Side-chain edits in a minibinder against a Micromonosporaceae response regulator

The site posed a problem of mixed chemistry: exposed hydrocarbon, which favors burial, lay beside acidic side chains, which are costly to strip of water. The target was a response regulator from Micromonosporaceae, possibly a single domain of it, and the binder was a 63-residue helical protein. All structures and binding effects were computed rather than measured, and could be mistaken.

Target sequence: MALIMVVDDDVDVRDLIELTLRTDGHDVLSANDAPEALTAMRENQPDLLVTDQMMPGMTGLELIRAMREDHTIAEIPVILLTGADKHRDLFSVDRWLEKPFSPARLRSHVQALLNRSASHRS

Starting binder: MKKSDKEMIIKLLIRLLKSGKQSEEFEQRIKELLSKSDEEAIEEVLDIIMEIAMEKKEEKKKN

The starting binder could not be placed on the target with confidence. Each variant was built on the current lead and compared with it, and its edits were carried forward only if it became the new lead.

I49A was a predicted improvement on the starting binder and became the current lead. The complex now had a credible pose, with Ala49 of the binder's third helix resting on target Leu16. The branched isoleucine may have held the surfaces apart, although there was no reliable earlier pose to confirm this.

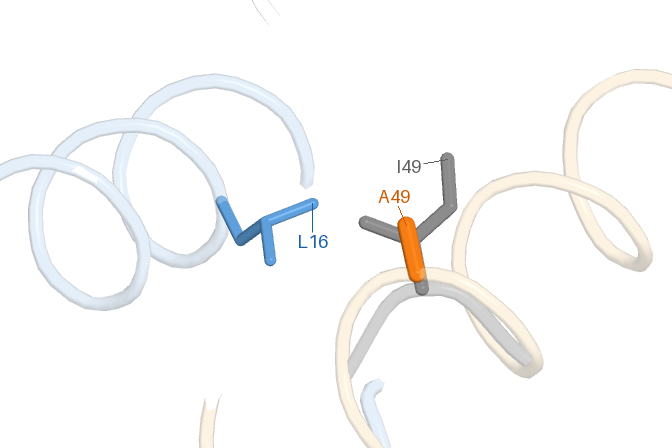
I49A beside target Leu16, with the old side chain in gray, the new one in orange and target residues in blue. Throughout, dashed lines are the polar contacts of just the one model drawn; the text counts only contacts that most of the models share.

The variant with D5E and E43A was predicted to bind about as well as the current lead and was set aside. In the binder's first helix, Glu5 lay against target Arg22 without the salt bridge Asp5 had made. Ala43 gave up the salt bridge to target Arg107, and binder Met50 lost contact with target Ile17. Neither ion pair appeared essential, perhaps because water competes well for exposed charges.

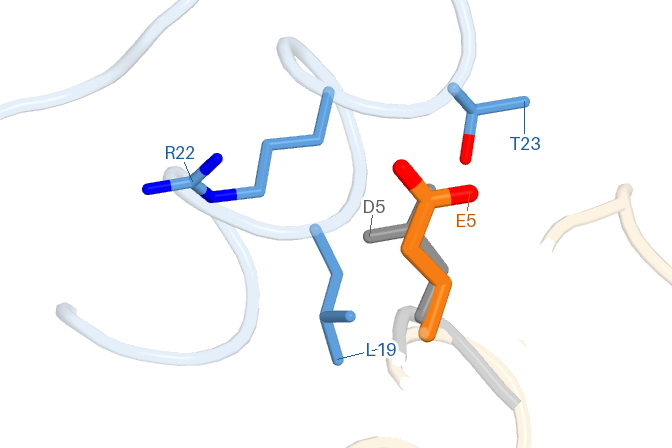
D5E with target Leu19, Arg22 and Thr23.

The computed effect of M54Q and N63Q on binding was negligible, and neither was kept. Binder Gln54 retained methionine's contacts with target Pro100 and Phe101 and added a hydrogen bond to the Phe101 backbone. That bond may only have repaid the cost of desolvating an amide. The binder's terminal residue 63 made no lasting contact in either form.

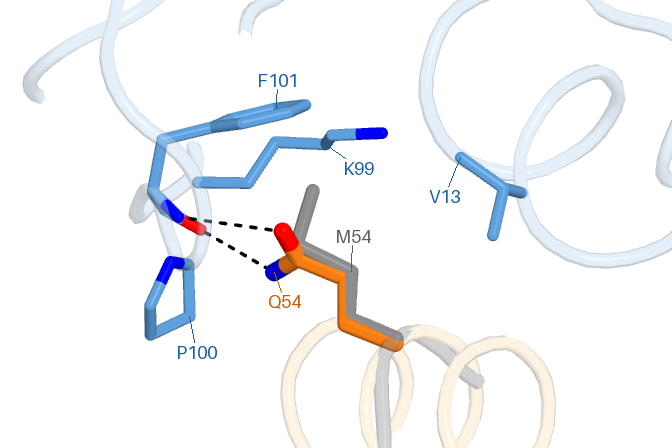
M54Q with target Val13, Lys99, Pro100 and Phe101.

R29K, I42F and M54Q together gave a predicted gain in affinity, and all were carried forward. Binder Phe42 reached target Thr23, which Ile42 had not, and Gln54 again bonded to the Phe101 backbone. Residue 29, in the binder's second helix, stayed off the interface. Since M54Q had made little difference earlier, the larger ring at 42 was a plausible contributor, but it was not tested alone.

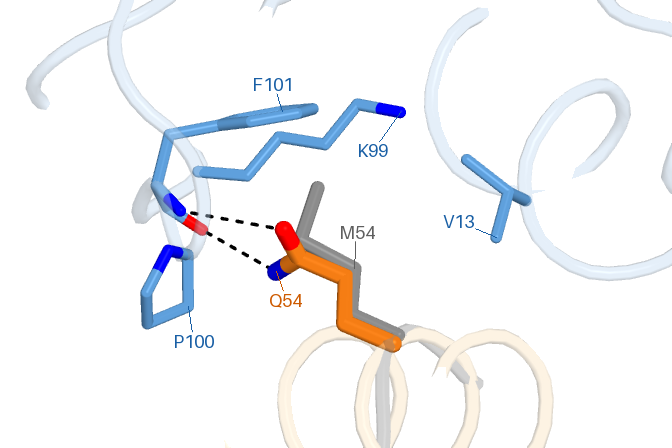
M54Q with target Val13, Lys99, Pro100 and Phe101.

Against the current lead, I9L was predicted to bind more tightly and was adopted. Both isomers touched target Leu19. Elsewhere, binder Asp5 gained contact with target Thr23 and binder Leu12 with Leu19, while binder Met8 left target Asp15. Leucine branches farther from the backbone and favors helices more than isoleucine, which may have seated the first helix better.

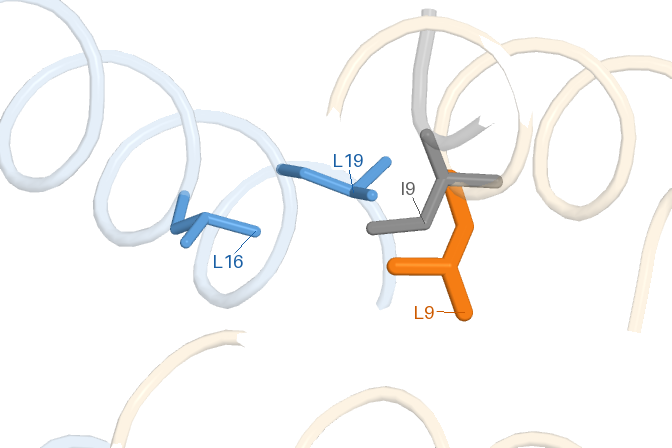
I9L with target Leu16 and Leu19.

With L46Q, Q54I and K57R, predicted binding fell sharply, and the variant was dropped. Binder Leu46 had lain against target Thr20 and Pro103, whereas Gln46 only hydrogen-bonded to Thr20. Ile54 lost the bond to the Phe101 backbone. Arg57 kept lysine's salt bridges to target Asp8, Asp9 and Asp52 but lost contact with Val13. The salt bridge from binder Glu43 and two contacts with target Thr23 also disappeared. Lost nonpolar packing at 46 was a reasonable suspect, though the edits could not be separated.

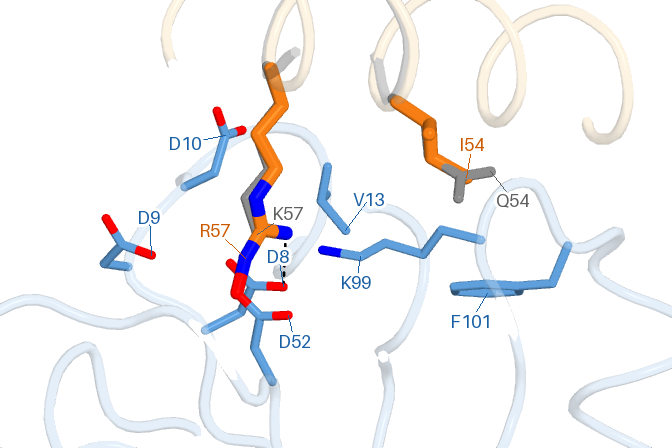
K57R and Q54I with target Asp8, Asp9, Asp10, Val13, Asp52, Lys99 and Phe101.

M50Q caused a large predicted impairment and was rejected. Binder Met50 had occupied a hydrophobic patch formed by target Leu16, Ile17, Phe101 and Pro103. With glutamine, no dependable pose remained. The side chains are similar in length, so the likely cause was polarity: an amide would shed water there with little to bond to in return.

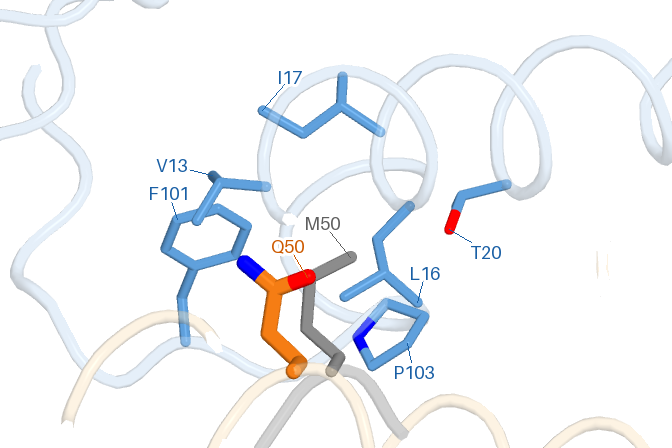
M50Q with target Val13, Leu16, Ile17, Thr20, Phe101 and Pro103.

The D5H variant was judged equivalent to the current lead in modelled binding and was not kept. Binder Asp5 had touched target Thr23, and the histidine ring also reached Leu19. Extra contact at this edge of the site apparently counted for little.

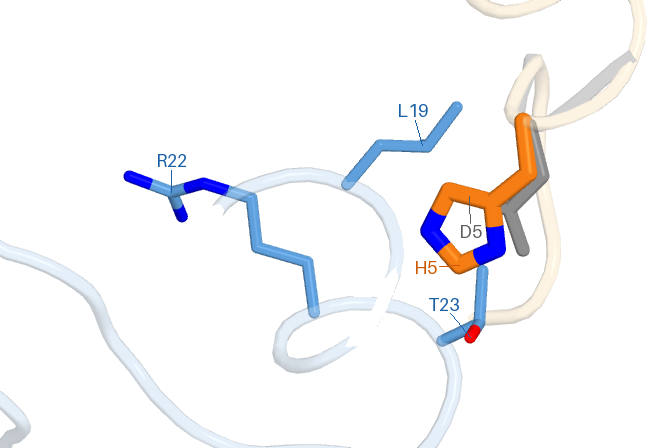
D5H with target Leu19, Arg22 and Thr23.

The predicted effect of L12I and K61R was stronger binding, and the variant became the current lead. Binder Ile12 kept target Asp15 and Leu16 but released Leu19, while binder Met8 regained Asp15. Binder Lys61 had sat near the like charge of target Lys99, whereas Arg61 only grazed the target's Met54. Reduced repulsion or better packing of the first helix could each have contributed.

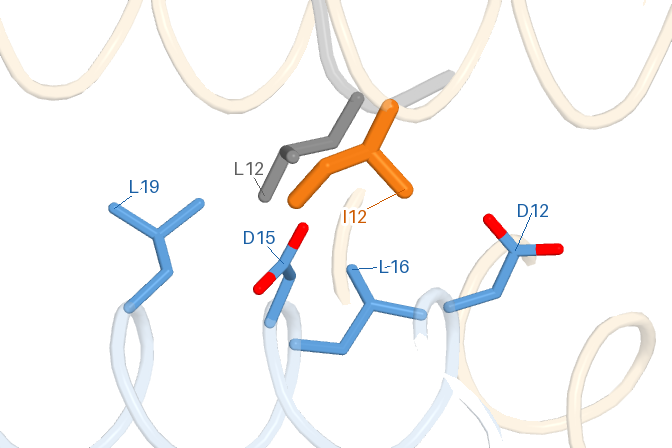
L12I with target Asp12, Asp15, Leu16 and Leu19.

R15A, S19P and R61H amounted to a predicted loss of affinity and were discarded. Binder Arg15 had formed salt bridges with target Asp12 and Asp15 and leaned on Val11, all of which alanine gave up. Neither Pro19 nor His61 of the binder engaged the target. Uncompensated acidic charge could explain the loss, but proline might also have disturbed the first helix.

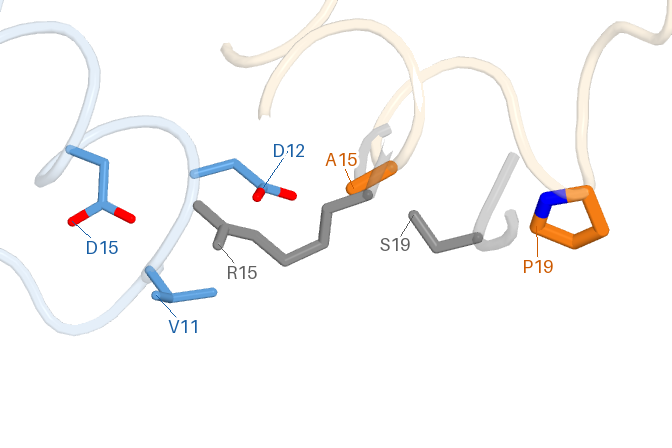
R15A and S19P with target Val11, Asp12 and Asp15.

The variant with L9E, F42R and Q54E was expected to bind much like the current lead, which stayed in place. Binder Glu9 still touched target Leu19, while Arg42 lost phenylalanine's contacts with Leu19 and Thr23. Glu54 left target Pro100 and Phe101 for Val13 and a salt bridge with Lys99. Gains and losses may have cancelled, or these positions may simply have been tolerant.

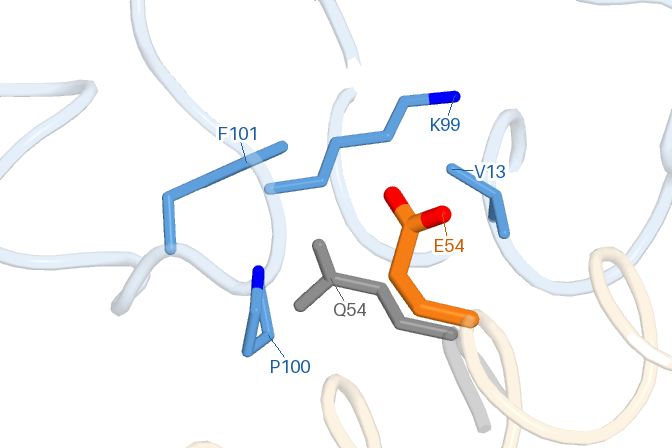
Q54E with target Val13, Lys99, Pro100 and Phe101.

For M8A and Q54F, predicted binding moved in neither direction, and the edits were not retained. Binder Ala8 kept target Leu19 but lost Asp15. Phe54 gave up the backbone hydrogen bond while spreading across target Val13, Lys99, Pro100 and Phe101. Broader packing may have offset those losses.

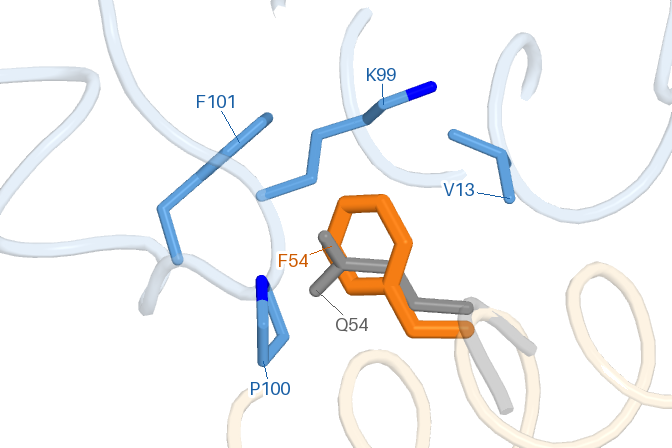
Q54F with target Val13, Lys99, Pro100 and Phe101.

R15H, L46Y and K60R produced a severe predicted impairment and were rejected. Binder His15 hydrogen-bonded to target Asp12 but lost both of arginine's salt bridges. Tyr46 left target Pro103, lay against Leu16, Leu19 and Thr20, and bonded to the Leu19 backbone, while binder Phe42 lost Leu19. Arg60 preserved the salt bridge to target Asp10. Lost charge at 15 and crowding at 46 were both plausible causes. As with Gln46, a new hydrogen bond did not rescue the variant.

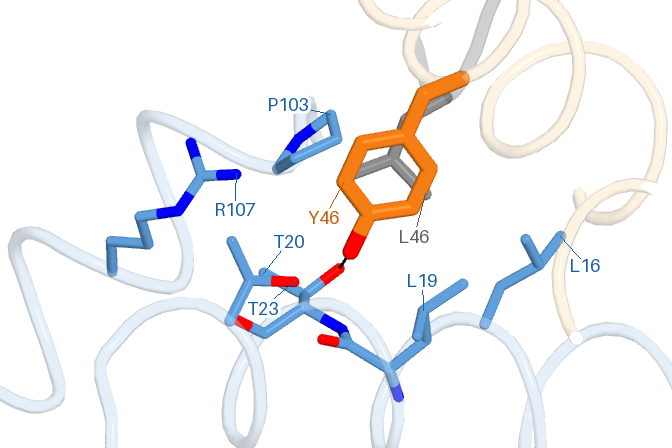
L46Y with target Leu16, Leu19, Thr20, Thr23, Pro103 and Arg107.

The variant with L9M, K60F and R61L was predicted to bind worse than the current lead and was dropped. Binder Met9 still touched target Leu19, and Leu61 brushed the target's Met54 as arginine had. Phe60 lost the salt bridge to target Asp10. Removing two positive charges near an acidic loop was a likely, though unisolated, cause.

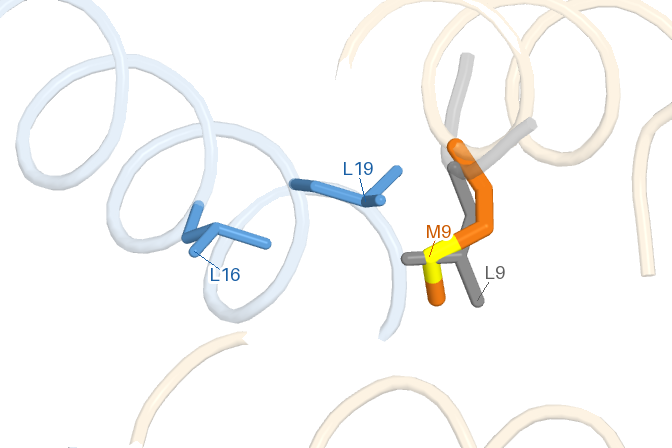
L9M with target Leu16 and Leu19.

K6F and K56R improved computed binding and were carried forward. Binder residue 6 had no lasting target contact before or after, and Arg56 lost lysine's marginal contact with target Asp12. The only addition was between binder Met8 and target Glu18. These contacts did not explain the gain.

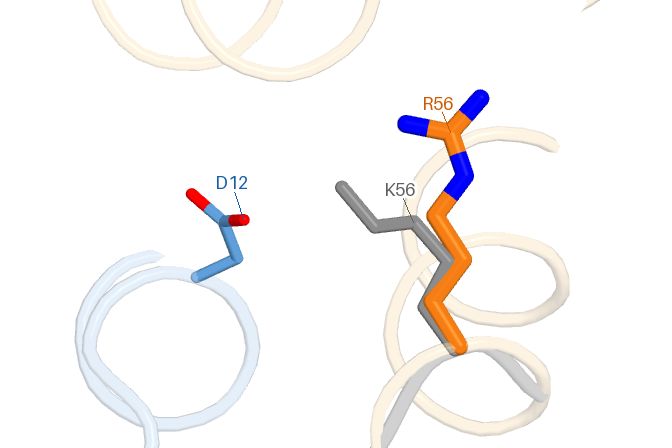
K56R beside target Asp12.

D5H, tested on this lead, made no real difference to predicted affinity and was set aside. Binder His5 kept aspartate's contacts with target Leu19 and Thr23 and added Arg22. A wider footprint at this edge again brought no evident benefit.

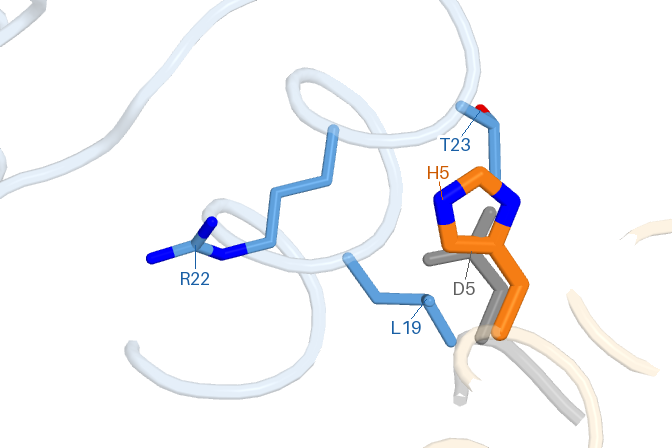
D5H with target Leu19, Arg22 and Thr23.

K60R alone was predicted to bind about the same as the current lead and was not adopted. Either basic side chain paired with target Asp10, although binder Lys57 lost its salt bridge to target Asp9. This suggested that K60R had not driven the earlier drop with R15H and L46Y.

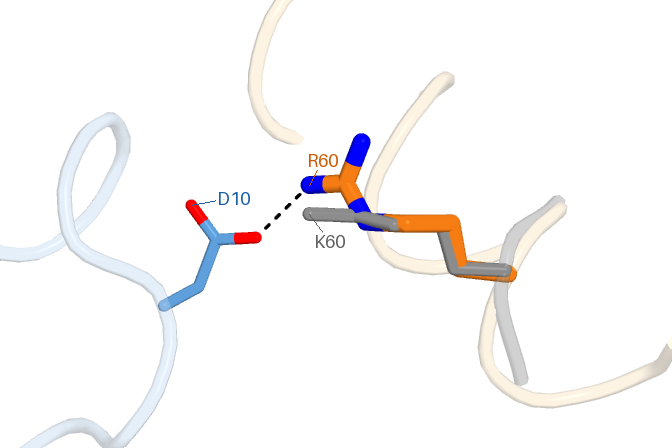
K60R beside target Asp10.

With D5H, I52V and K60R combined, predicted binding rose, and the variant became the current lead. Binder His5 again added target Arg22, Arg60 held Asp10, and Lys57 lost Asp9. Binder residue 52 had no stable target contact in either form. Since D5H and K60R had each been neutral on the same lead, the gain implicated I52V or the combination, but the contacts did not explain it.

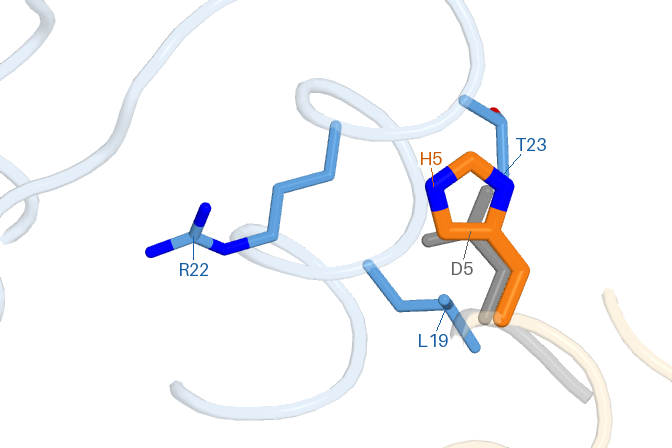
D5H with target Leu19, Arg22 and Thr23.

This variant was the best overall, with a confidently modelled interface and far better predicted binding than the starting binder. It carried D5H, K6F, I9L, L12I, R29K, I42F, I49A, I52V, M54Q, K56R, K60R and K61R.

Final binder: MKKSHFEMLIKILIRLLKSGKQSEEFEQKIKELLSKSDEEAFEEVLDIAMEVAQERKEERRKN

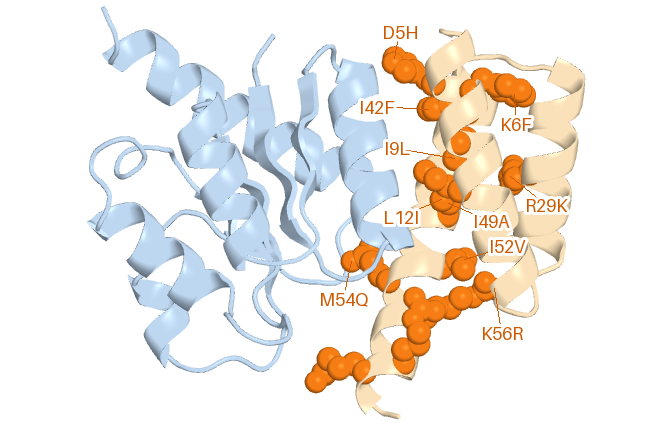
The final complex, with the target in pale blue, the binder in pale orange and side chains that differ from the start as orange spheres.

The predictions favored a closely fitted hydrophobic center on the binder, with Met50 against target Leu16, Ile17, Phe101 and Pro103, a small Ala49 over Leu16, and Leu9 against Leu19. With less certainty, since these positions changed only alongside others, they favored Leu46 against target Pro103 and positive charge facing the acidic residues: binder Arg15 at Asp12 and Asp15, Lys57 at Asp8 and Asp52, and lysine or arginine at 60 beside Asp10. Binder positions 5 and 54 accepted varied chemistry. The predictions argued most directly against a polar amide at 50 and a bulky isoleucine at 49, and more tentatively against polar or oversized side chains at 46 and the loss of positive charge at 15 or 60.